Client: My target is a YlbF family regulator from Chloroflexota: MGRAQDLLEKAMSNLKDLSNNSDFSDRCNDGLSRLDEQKDKFFFQSLAGLPSANKLFKATEKMVSDPSDNNMNEIEGVIKEIEDKADAPGTVLT

My starting design is a 90-residue minibinder: MSEEEKREEKREETVVRIMFDLMIILFMFLSEEERAEEEGDYKRAEIVKKNRRRQEELFELYYKKHIKSEENKKVMKVFINLLEEIREGD

Co-folded model of the target and the binder:
Amino acid sequence: MGRAQDLLEKAMSNLKDLSNNSDFSDRCNDGLSRLDEQKDKFFFQSLAGLPSANKLFKATEKMVSDPSDNNMNEIEGVIKEIEDKADAPGTVLT
Amino acid sequence: MSEEEKREEKREETVVRIMFDLMIILFMFLSEEERAEEEGDYKRAEIVKKNRRRQEELFELYYKKHIKSEENKKVMKVFINLLEEIREGD
Repeated sequence: MGRAQDLLEKAMSNLKDLSNNSDFSDRCNDGLSRLDEQKDKFFFQSLAGLPSANKLFKATEKMVSDPSDNNMNEIEGVIKEIEDKADAPGTVLT
Repeated sequence: MSEEEKREEKREETVVRIMFDLMIILFMFLSEEERAEEEGDYKRAEIVKKNRRRQEELFELYYKKHIKSEENKKVMKVFINLLEEIREGD
């Protein structure tokens, strides 16, 4: 079991412990659901495009510098693009 | 609650969602870094590590700049502690 999987499972365990606290349950459950959906992808796929990851870094830097709905939409679009590539069976190999 | 406070609360909620997605990408980068090392592709591993570290810095900047509520701080601290563990392993 690789280091990335161990750290992901540790994060999920810690979020689950927090979700049992009544004040945090919705936020933690959303995070748990998102992490759980991606858990198996780490072992069967690689990031095919470092350019897509670079897009995310650039969009995130732009939002930090100038928070706006447009810059948020850009980040969300890049995240969706990356998630779609990770889900598609022909896109993950170099 | 004022209109400005409503906008700030909604913005912080959106930032939290982005930070969860950044962690997902971080785990994908970490997994690819390990795979490249196992394959002996140390040039690719180093490129991936560099981009992973940039994303860690952005996550920490997002935390410091945008996360205000104590509830969200506790949730995101799970990941902040994890980033410290990742750096110890580097």

What does the site look like?

Consultant: Every structure and outcome here is a model's prediction rather than an experimental finding. The site is largely helical. Binder helix 1 lays Phe20, Ile25, Phe27 and Met28 against hydrophobic target residues such as Leu15, Phe42 and Leu56. Helix 2 covers target Phe57 and Val64, while helix 3 meets target Leu7, Phe24 and Leu35. The target's Arg3, Lys10, Arg27 and Arg34 supply salt bridges. This starting binder is our initial working design.

Client: What happens with phenylalanine 20 to valine and glutamate 85 to isoleucine in the binder?

Consultant: The mutant ranks lower, with no reliable pose. Valine probably falls short of target Leu15 and Gly31, which Phe20 reaches, and isoleucine cannot keep Glu85's salt bridge to target Lys10.

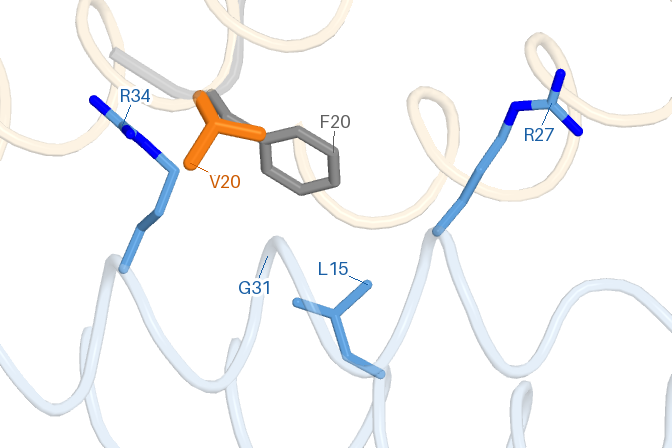
Phenylalanine 20 to valine, with the old side chain gray, the new one orange, and target Leu15, Arg27, Gly31 and Arg34 blue. In every panel, a dashed line is a polar contact in that particular model; only those that persist from model to model count as bonds in the text.

Client: And lysine 74 to tyrosine with leucine 82 to tyrosine?

Consultant: Predicted binding is weaker. Lys74 ordinarily rests on target Phe24, and Leu82 on target Leu7. Bulky rings may fit poorly there, though the mutant's placement is uncertain.

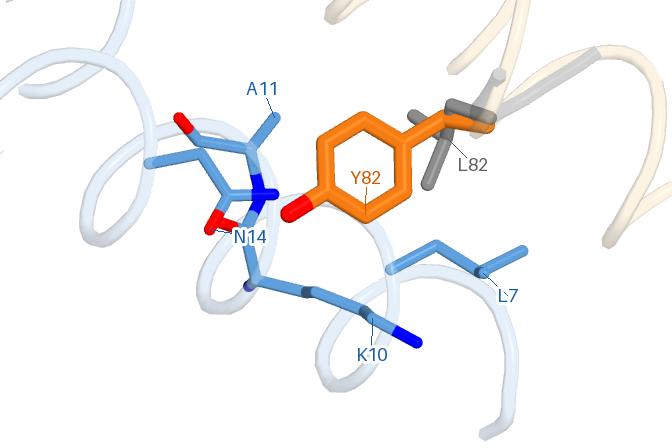
Leucine 82 to tyrosine, overlaid on the earlier pose near target Leu7, Lys10 and Ala11.

Client: What about asparagine 51 to leucine, arginine 52 to tryptophan and phenylalanine 79 to glutamate?

Consultant: It underperforms in silico, without a dependable pose. Asn51 has no steady partner to lose, and replacing Arg52 removes a like charge near target Arg3. The likelier cost is putting a carboxylate where Phe79 meets hydrophobic target Leu35.

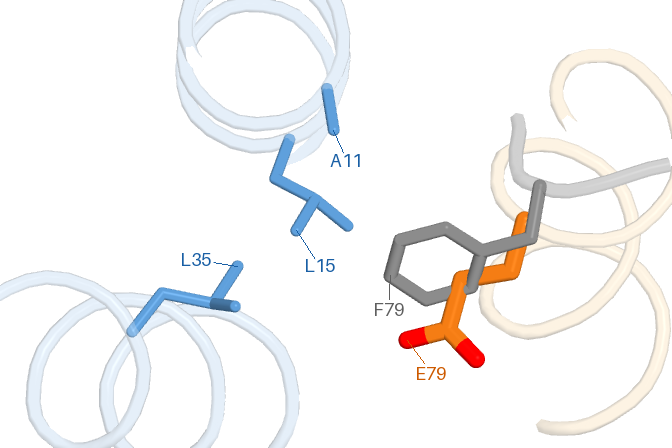
Phenylalanine 79 to glutamate, beside target Ala11, Leu15 and Leu35.

Client: How about threonine 14 to arginine, phenylalanine 20 to methionine, aspartate 21 to threonine and asparagine 51 to tyrosine?

Consultant: This ranks higher and becomes the working design. Position 14 trades packing against target Met72 for a salt bridge to target Asp69. Flexible Met20 still reaches target Leu15 and Gly31. Thr21 gives up the bridge to target Arg34, but escapes the like charge of target Glu83 and touches target Met72 and Ile75. Tyr51 gains contact with target Ala53, Asn54 and Phe57. Any of these could contribute.

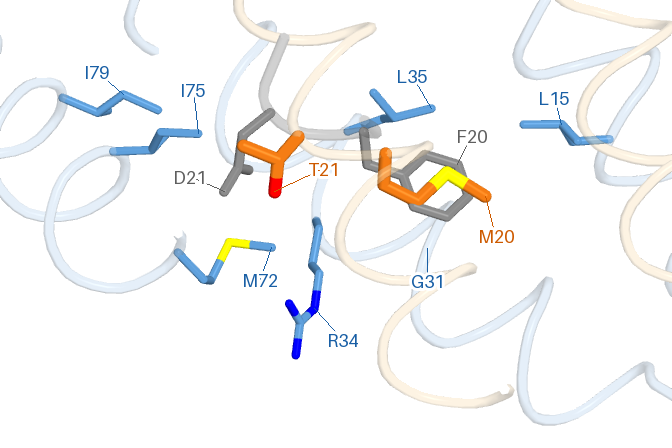
Phenylalanine 20 to methionine and aspartate 21 to threonine, among target Leu15, Arg34, Met72 and Ile75.

Client: From there, leucine 22 to proline, phenylalanine 29 to alanine, tyrosine 51 to methionine and aspartate 90 to tyrosine?

Consultant: They are predicted to impair binding severely, and no clear pose emerges. Leu22 and Asp90 only graze the target, but proline may distort helix 1. The mutant also gives up Phe29's ring against target Leu47 and Tyr51's hydrogen bond to target Asn54.

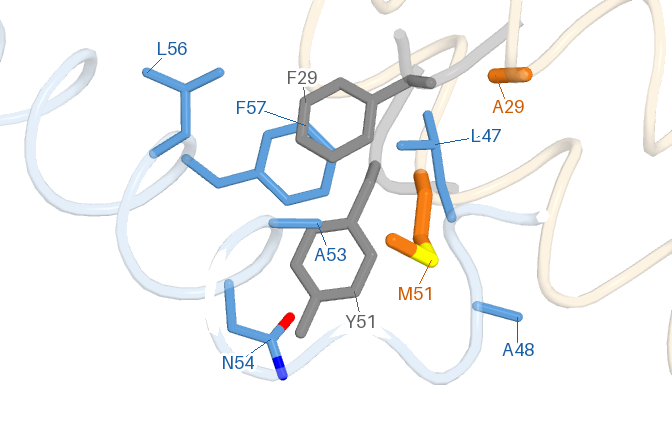
Tyrosine 51 to methionine and phenylalanine 29 to alanine, near target Leu47, Ala53 and Asn54.

Client: What of methionine 20 to isoleucine, methionine 28 to tyrosine and glutamate 71 to tryptophan?

Consultant: That mutant ranks far lower and cannot be placed reliably. Met28 fits among target Phe42, Leu47 and Ile82, where a rigid tyrosine might clash. Branched Ile20 and bulky Trp71 could also disturb packing against target Leu15 and Phe24, respectively.

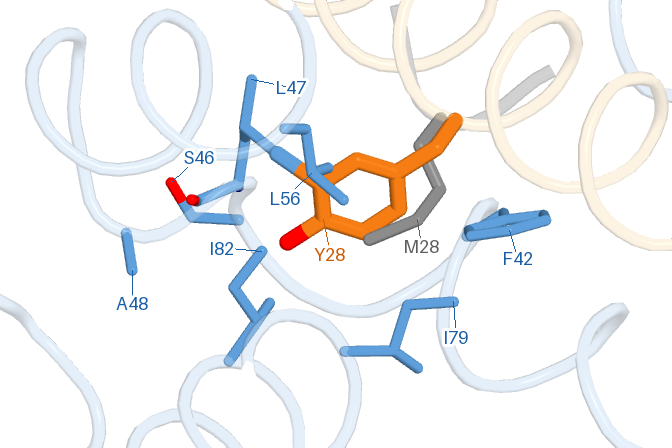
Methionine 28 to tyrosine, among target Phe42, Leu47 and Ile82.

Client: Suppose we take arginine 17, glutamate 34, arginine 44 and arginine 54 each to lysine?

Consultant: Predicted binding is much weaker, with the pose unresolved. Glu34 hydrogen-bonds to the backbone of target Arg3 and Ala4 at the start of a helix, a setting that generally suits negative charge, so reversal is a plausible cause. The salt bridges from Arg17 to target Glu76 and Arg54 to target Glu61 may suffer too. Arg44 has no consistent partner.

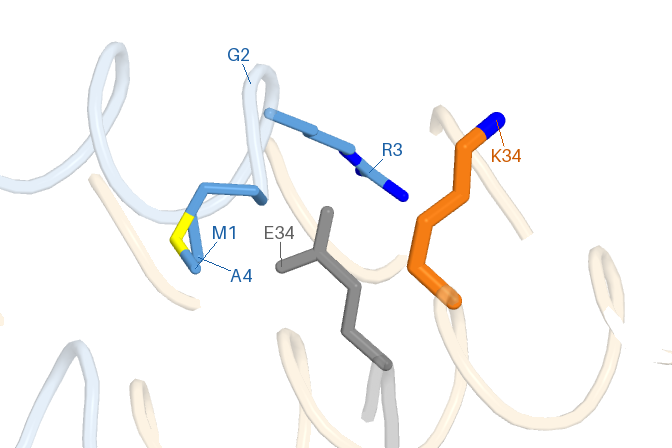
Glutamate 34 to lysine, beside target Met1, Gly2, Arg3 and Ala4.

Client: And phenylalanine 27 to asparagine, valine 48 to leucine, histidine 66 to methionine and lysine 74 to arginine?

Consultant: The set is predicted to be very damaging and yields no trustworthy pose. Small, polar asparagine probably cannot replace Phe27 against target Leu7, Leu8 and Phe42. His66's hydrogen bond to the backbone of target Val64 is also at stake, as is Lys74's packing against target Phe24.

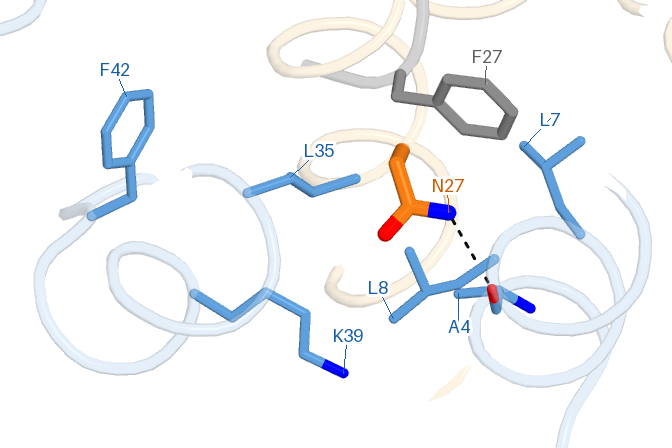
Phenylalanine 27 to asparagine, among target Leu7, Leu8, Leu35 and Phe42.

Client: What about phenylalanine 29 to leucine, valine 48 to aspartate, arginine 54 to valine and phenylalanine 79 to tyrosine?

Consultant: This ranks lower. Leu29 keeps target Leu47 but loses target Ala53 and Leu56, Val54 cannot bridge to target Glu61, and Tyr79 only brushes target Leu35. Position 48 has no steady contact either way. Several small losses may add up.

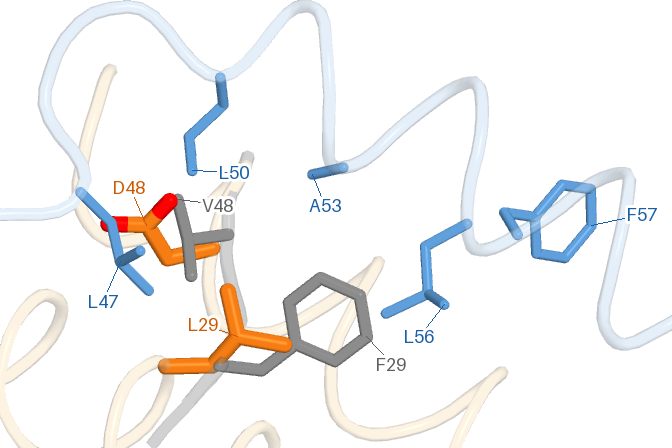
Phenylalanine 29 to leucine and valine 48 to aspartate, with target Leu47, Ala53 and Leu56.

Client: How do leucine 30 to valine, glutamine 55 to histidine, leucine 61 to tyrosine and lysine 65 to aspartate fare?

Consultant: They underperform badly in silico. In the working design, Leu30, Gln55 and Leu61 touch target Ala4, Thr60 and Val64, respectively, while Lys65 hardly engages. Larger rings might crowd the helix 2 interface, but without a reliable pose the contacts do not settle the cause.

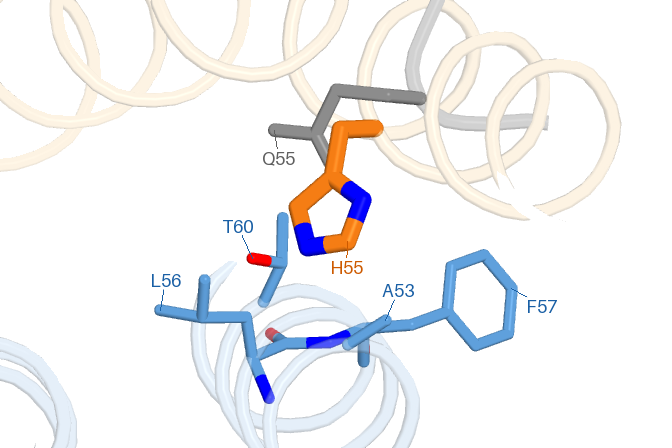
Glutamine 55 to histidine, overlaid on the earlier pose near target Leu56, Phe57 and Thr60.

Client: And methionine 20 to phenylalanine, threonine 21 to aspartate and serine 31 to alanine?

Consultant: Together they are predicted to improve binding, giving a new working design. Positions 20 and 21 regain their starting residues, with Arg14 and Tyr51 retained. Phe20 covers target Leu15 and Gly31, and Asp21 recovers its bridge to target Arg34 despite nearby target Glu83. Position 31 moves from target Phe43 to Phe42, and alanine may also steady the helix. This suggests Met20 and Thr21 are not essential to the earlier gain.

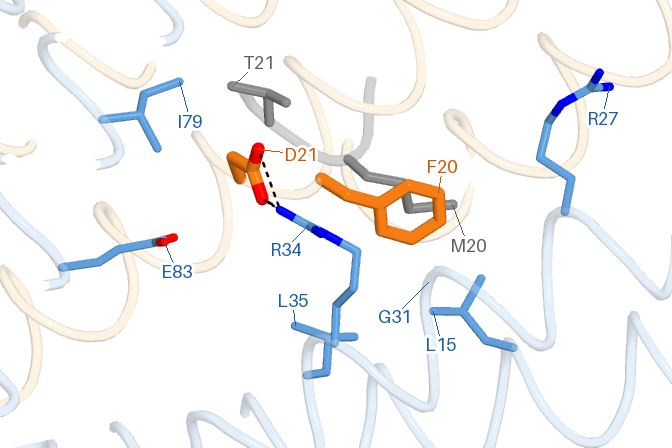
Threonine 21 to aspartate and methionine 20 to phenylalanine, near target Leu15, Arg34 and Glu83.

Client: What about leucine 30 to isoleucine, glutamate 32 to aspartate, valine 78 to leucine and isoleucine 86 to valine?

Consultant: They are predicted to be tolerated, ranking about the same, so the working design stays. Ile30 still meets target Ala4, Leu78 target Leu15, and Val86 target Leu7. Position 32 shifts its hydrogen bond from the backbone of target Ser46 to that of Leu47. Similar chemistry appears to do similar work.

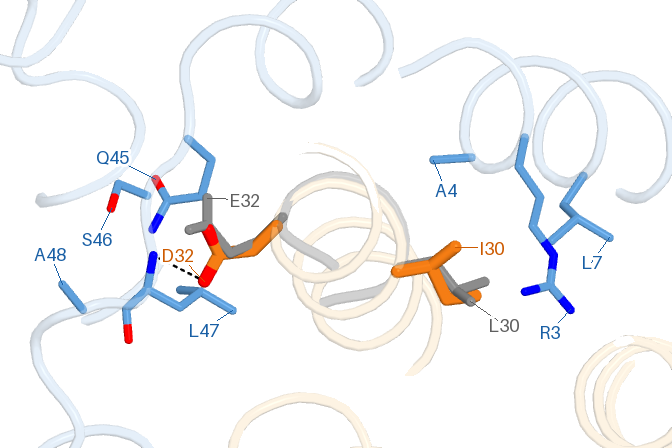
Glutamate 32 to aspartate and leucine 30 to isoleucine, with target Ala4, Ser46 and Leu47.

Client: Then glutamate 34 to isoleucine, phenylalanine 79 to aspartate and leucine 82 to methionine?

Consultant: Predicted binding is far weaker, with no settled pose. Isoleucine's side chain cannot hydrogen-bond to the backbone of target Arg3 and Ala4, and aspartate brings charge to where Phe79 meets target Leu35. Both seem harsher than replacing Leu82 against target Lys10 and Ala11.

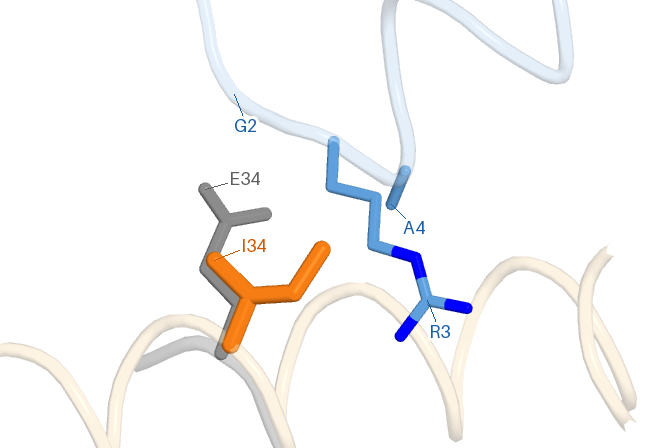
Glutamate 34 to isoleucine, overlaid on the earlier pose beside target Gly2, Arg3 and Ala4.

Client: How about aspartate 21 to proline, phenylalanine 29 to isoleucine and asparagine 72 to isoleucine?

Consultant: The mutant ranks much lower, and its placement is uncertain. Proline forfeits the bridge to target Arg34 and may kink helix 1. Isoleucine cannot copy Asn72's hydrogen bond to target Arg27, and Phe29's packing against target Leu47 and Phe57 may change.

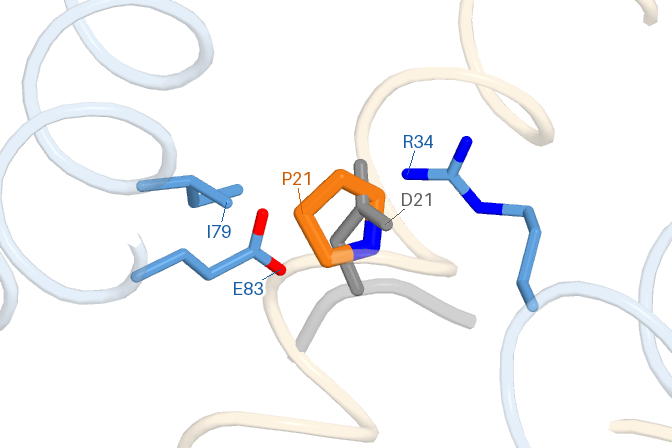
Aspartate 21 to proline, near target Arg34, Ile79 and Glu83.

Client: And arginine 54 to serine with isoleucine 86 to serine?

Consultant: Predicted binding is essentially unchanged, and neither is carried forward. Ser54 loses the bridge to target Glu61 but still touches target Phe57. Ser86 exchanges packing against target Leu7 for an added hydrogen bond to target Arg3, which may compensate.

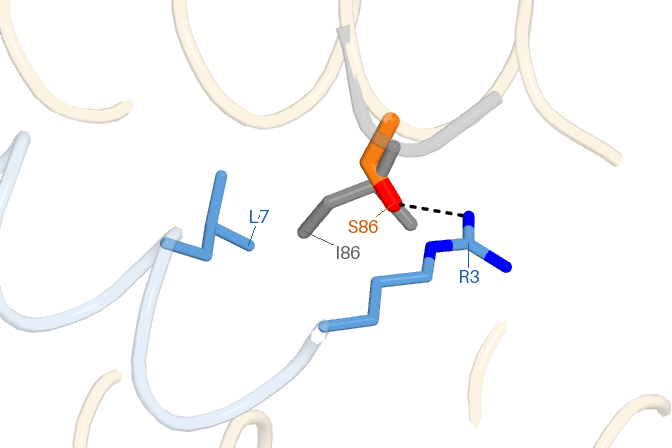
Isoleucine 86 to serine, beside target Arg3 and Leu7.

Client: What of arginine 14 to tyrosine, valine 48 to leucine, leucine 82 to phenylalanine and isoleucine 86 to methionine?

Consultant: This underperforms in silico, and the pose shifts. Arg14's bridges to target Asp69 and Glu76 disappear, with Tyr14 lying by target Ile82 and Ala86 instead. Leu48 now meets target Pro67, Phe82 meets target Leu7, and Met86 makes only glancing contact. Losing the charge pairing may let the binder slide.

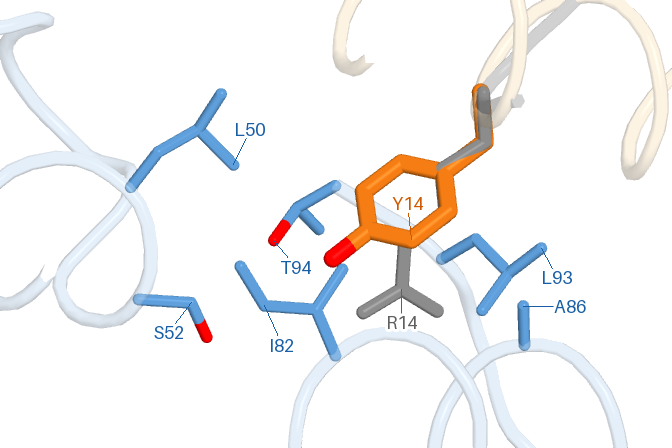
Arginine 14 to tyrosine, with the old binder overlaid on the new pose near target Ile82, Ala86, Leu93 and Thr94.

Client: What about tyrosine 51 to asparagine and tyrosine 62 to alanine?

Consultant: The mutant outperforms the working design in silico and replaces it. Position 51 moves from target Phe57 to Ala53, and Ala62 keeps little of tyrosine's contact with target Met63 and Val64. Elsewhere, binder Val15 gains target Met63, and binder Arg54 swaps its bridge to target Glu61 for a hydrogen bond to target Asn54. Smaller side chains might let the helices settle, but the contacts do not clearly explain the gain.

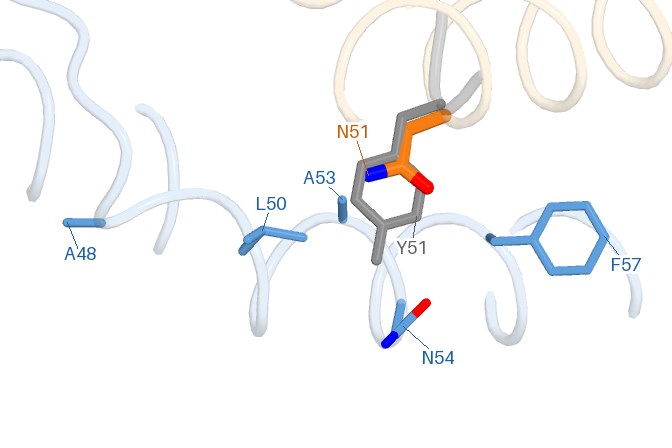
Tyrosine 51 to asparagine, near target Ala53, Asn54 and Phe57.

Client: And arginine 11 to glutamate with phenylalanine 29 to serine?

Consultant: It ranks about level, so the working design stands. Position 11 touches target Pro67 with either charge. Ser29 loses the packing against target Ala53, while binder Met28 picks up target Leu47. The ring at 29 seems dispensable here, which cautions against blaming it for earlier losses.

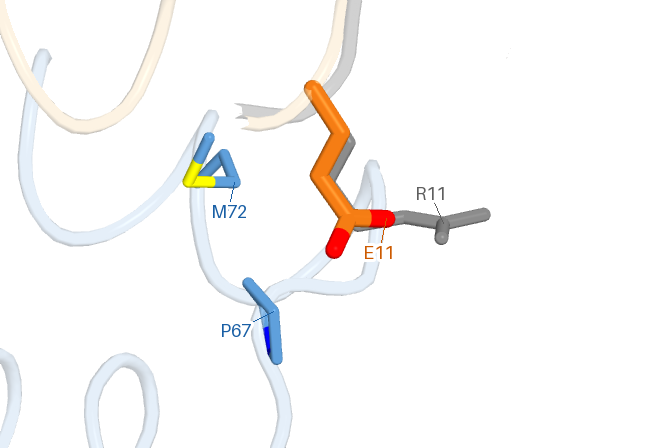
Arginine 11 to glutamate, beside target Pro67 and Met72.

Client: How about isoleucine 18 to tyrosine, phenylalanine 20 to histidine, aspartate 21 to histidine and arginine 54 to tyrosine?

Consultant: They are predicted to impair binding greatly. Tyr18 adds contact with target Thr60 and Met63, and Tyr54 hydrogen-bonds to target Glu61. However, His21 lacks the bridge to target Arg34, His20 puts a more polar ring on target Gly31, and binder Arg14 loses target Asn73 and Glu76. The added contacts apparently cannot repay those losses.

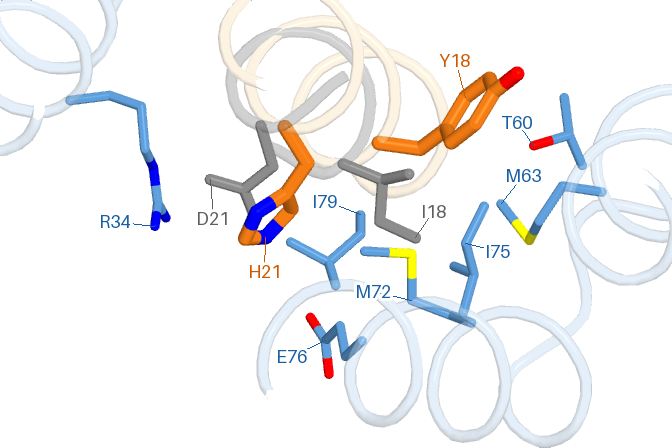
Isoleucine 18 to tyrosine and aspartate 21 to histidine, among target Arg34, Thr60, Met63 and Ile79.

Client: Which design comes out best overall?

Consultant: The working design, which ranks far higher than the start and has a confidently predicted interface: MSEEEKREEKREERVVRIMFDLMIILFMFLAEEERAEEEGDYKRAEIVKKNRRRQEELFELAYKKHIKSEENKKVMKVFINLLEEIREGD

Its net mutations are threonine 14 to arginine, serine 31 to alanine and tyrosine 62 to alanine. None appears alone in a mutant, so their separate contributions are unknown.

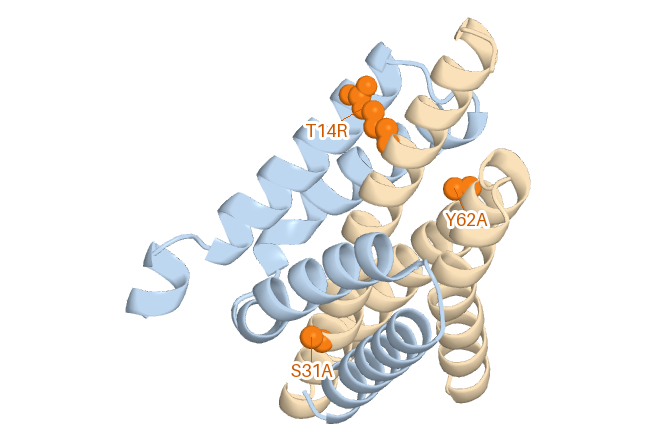
The final complex, with the target pale blue, the binder pale orange and side chains differing from the start as orange spheres.

Client: So what does this target want from a binder?

Consultant: The predictions favor a hydrophobic center with well-placed polar partners around it. The center uses binder Ile18 and Ile25, phenylalanine or methionine at 20 over target Gly31, Phe27 and Met28 against target Phe42, and Phe79 against target Leu35. Around it they favor Arg14 facing target Asp69 and Glu76, Asp21 facing target Arg34 (though threonine is workable), and Glu34 at the backbone of target Arg3 and Ala4. Alanine suits binder positions 31 and 62, while 11, 29, 54 and 86 allow some variety.

Since the mutations come in groups, the cautions are inferences. The predictions disfavor proline in helix 1, acids at 79, a small polar residue at 27, tyrosine at 28, and giving up the charged side chains at 14 and 34.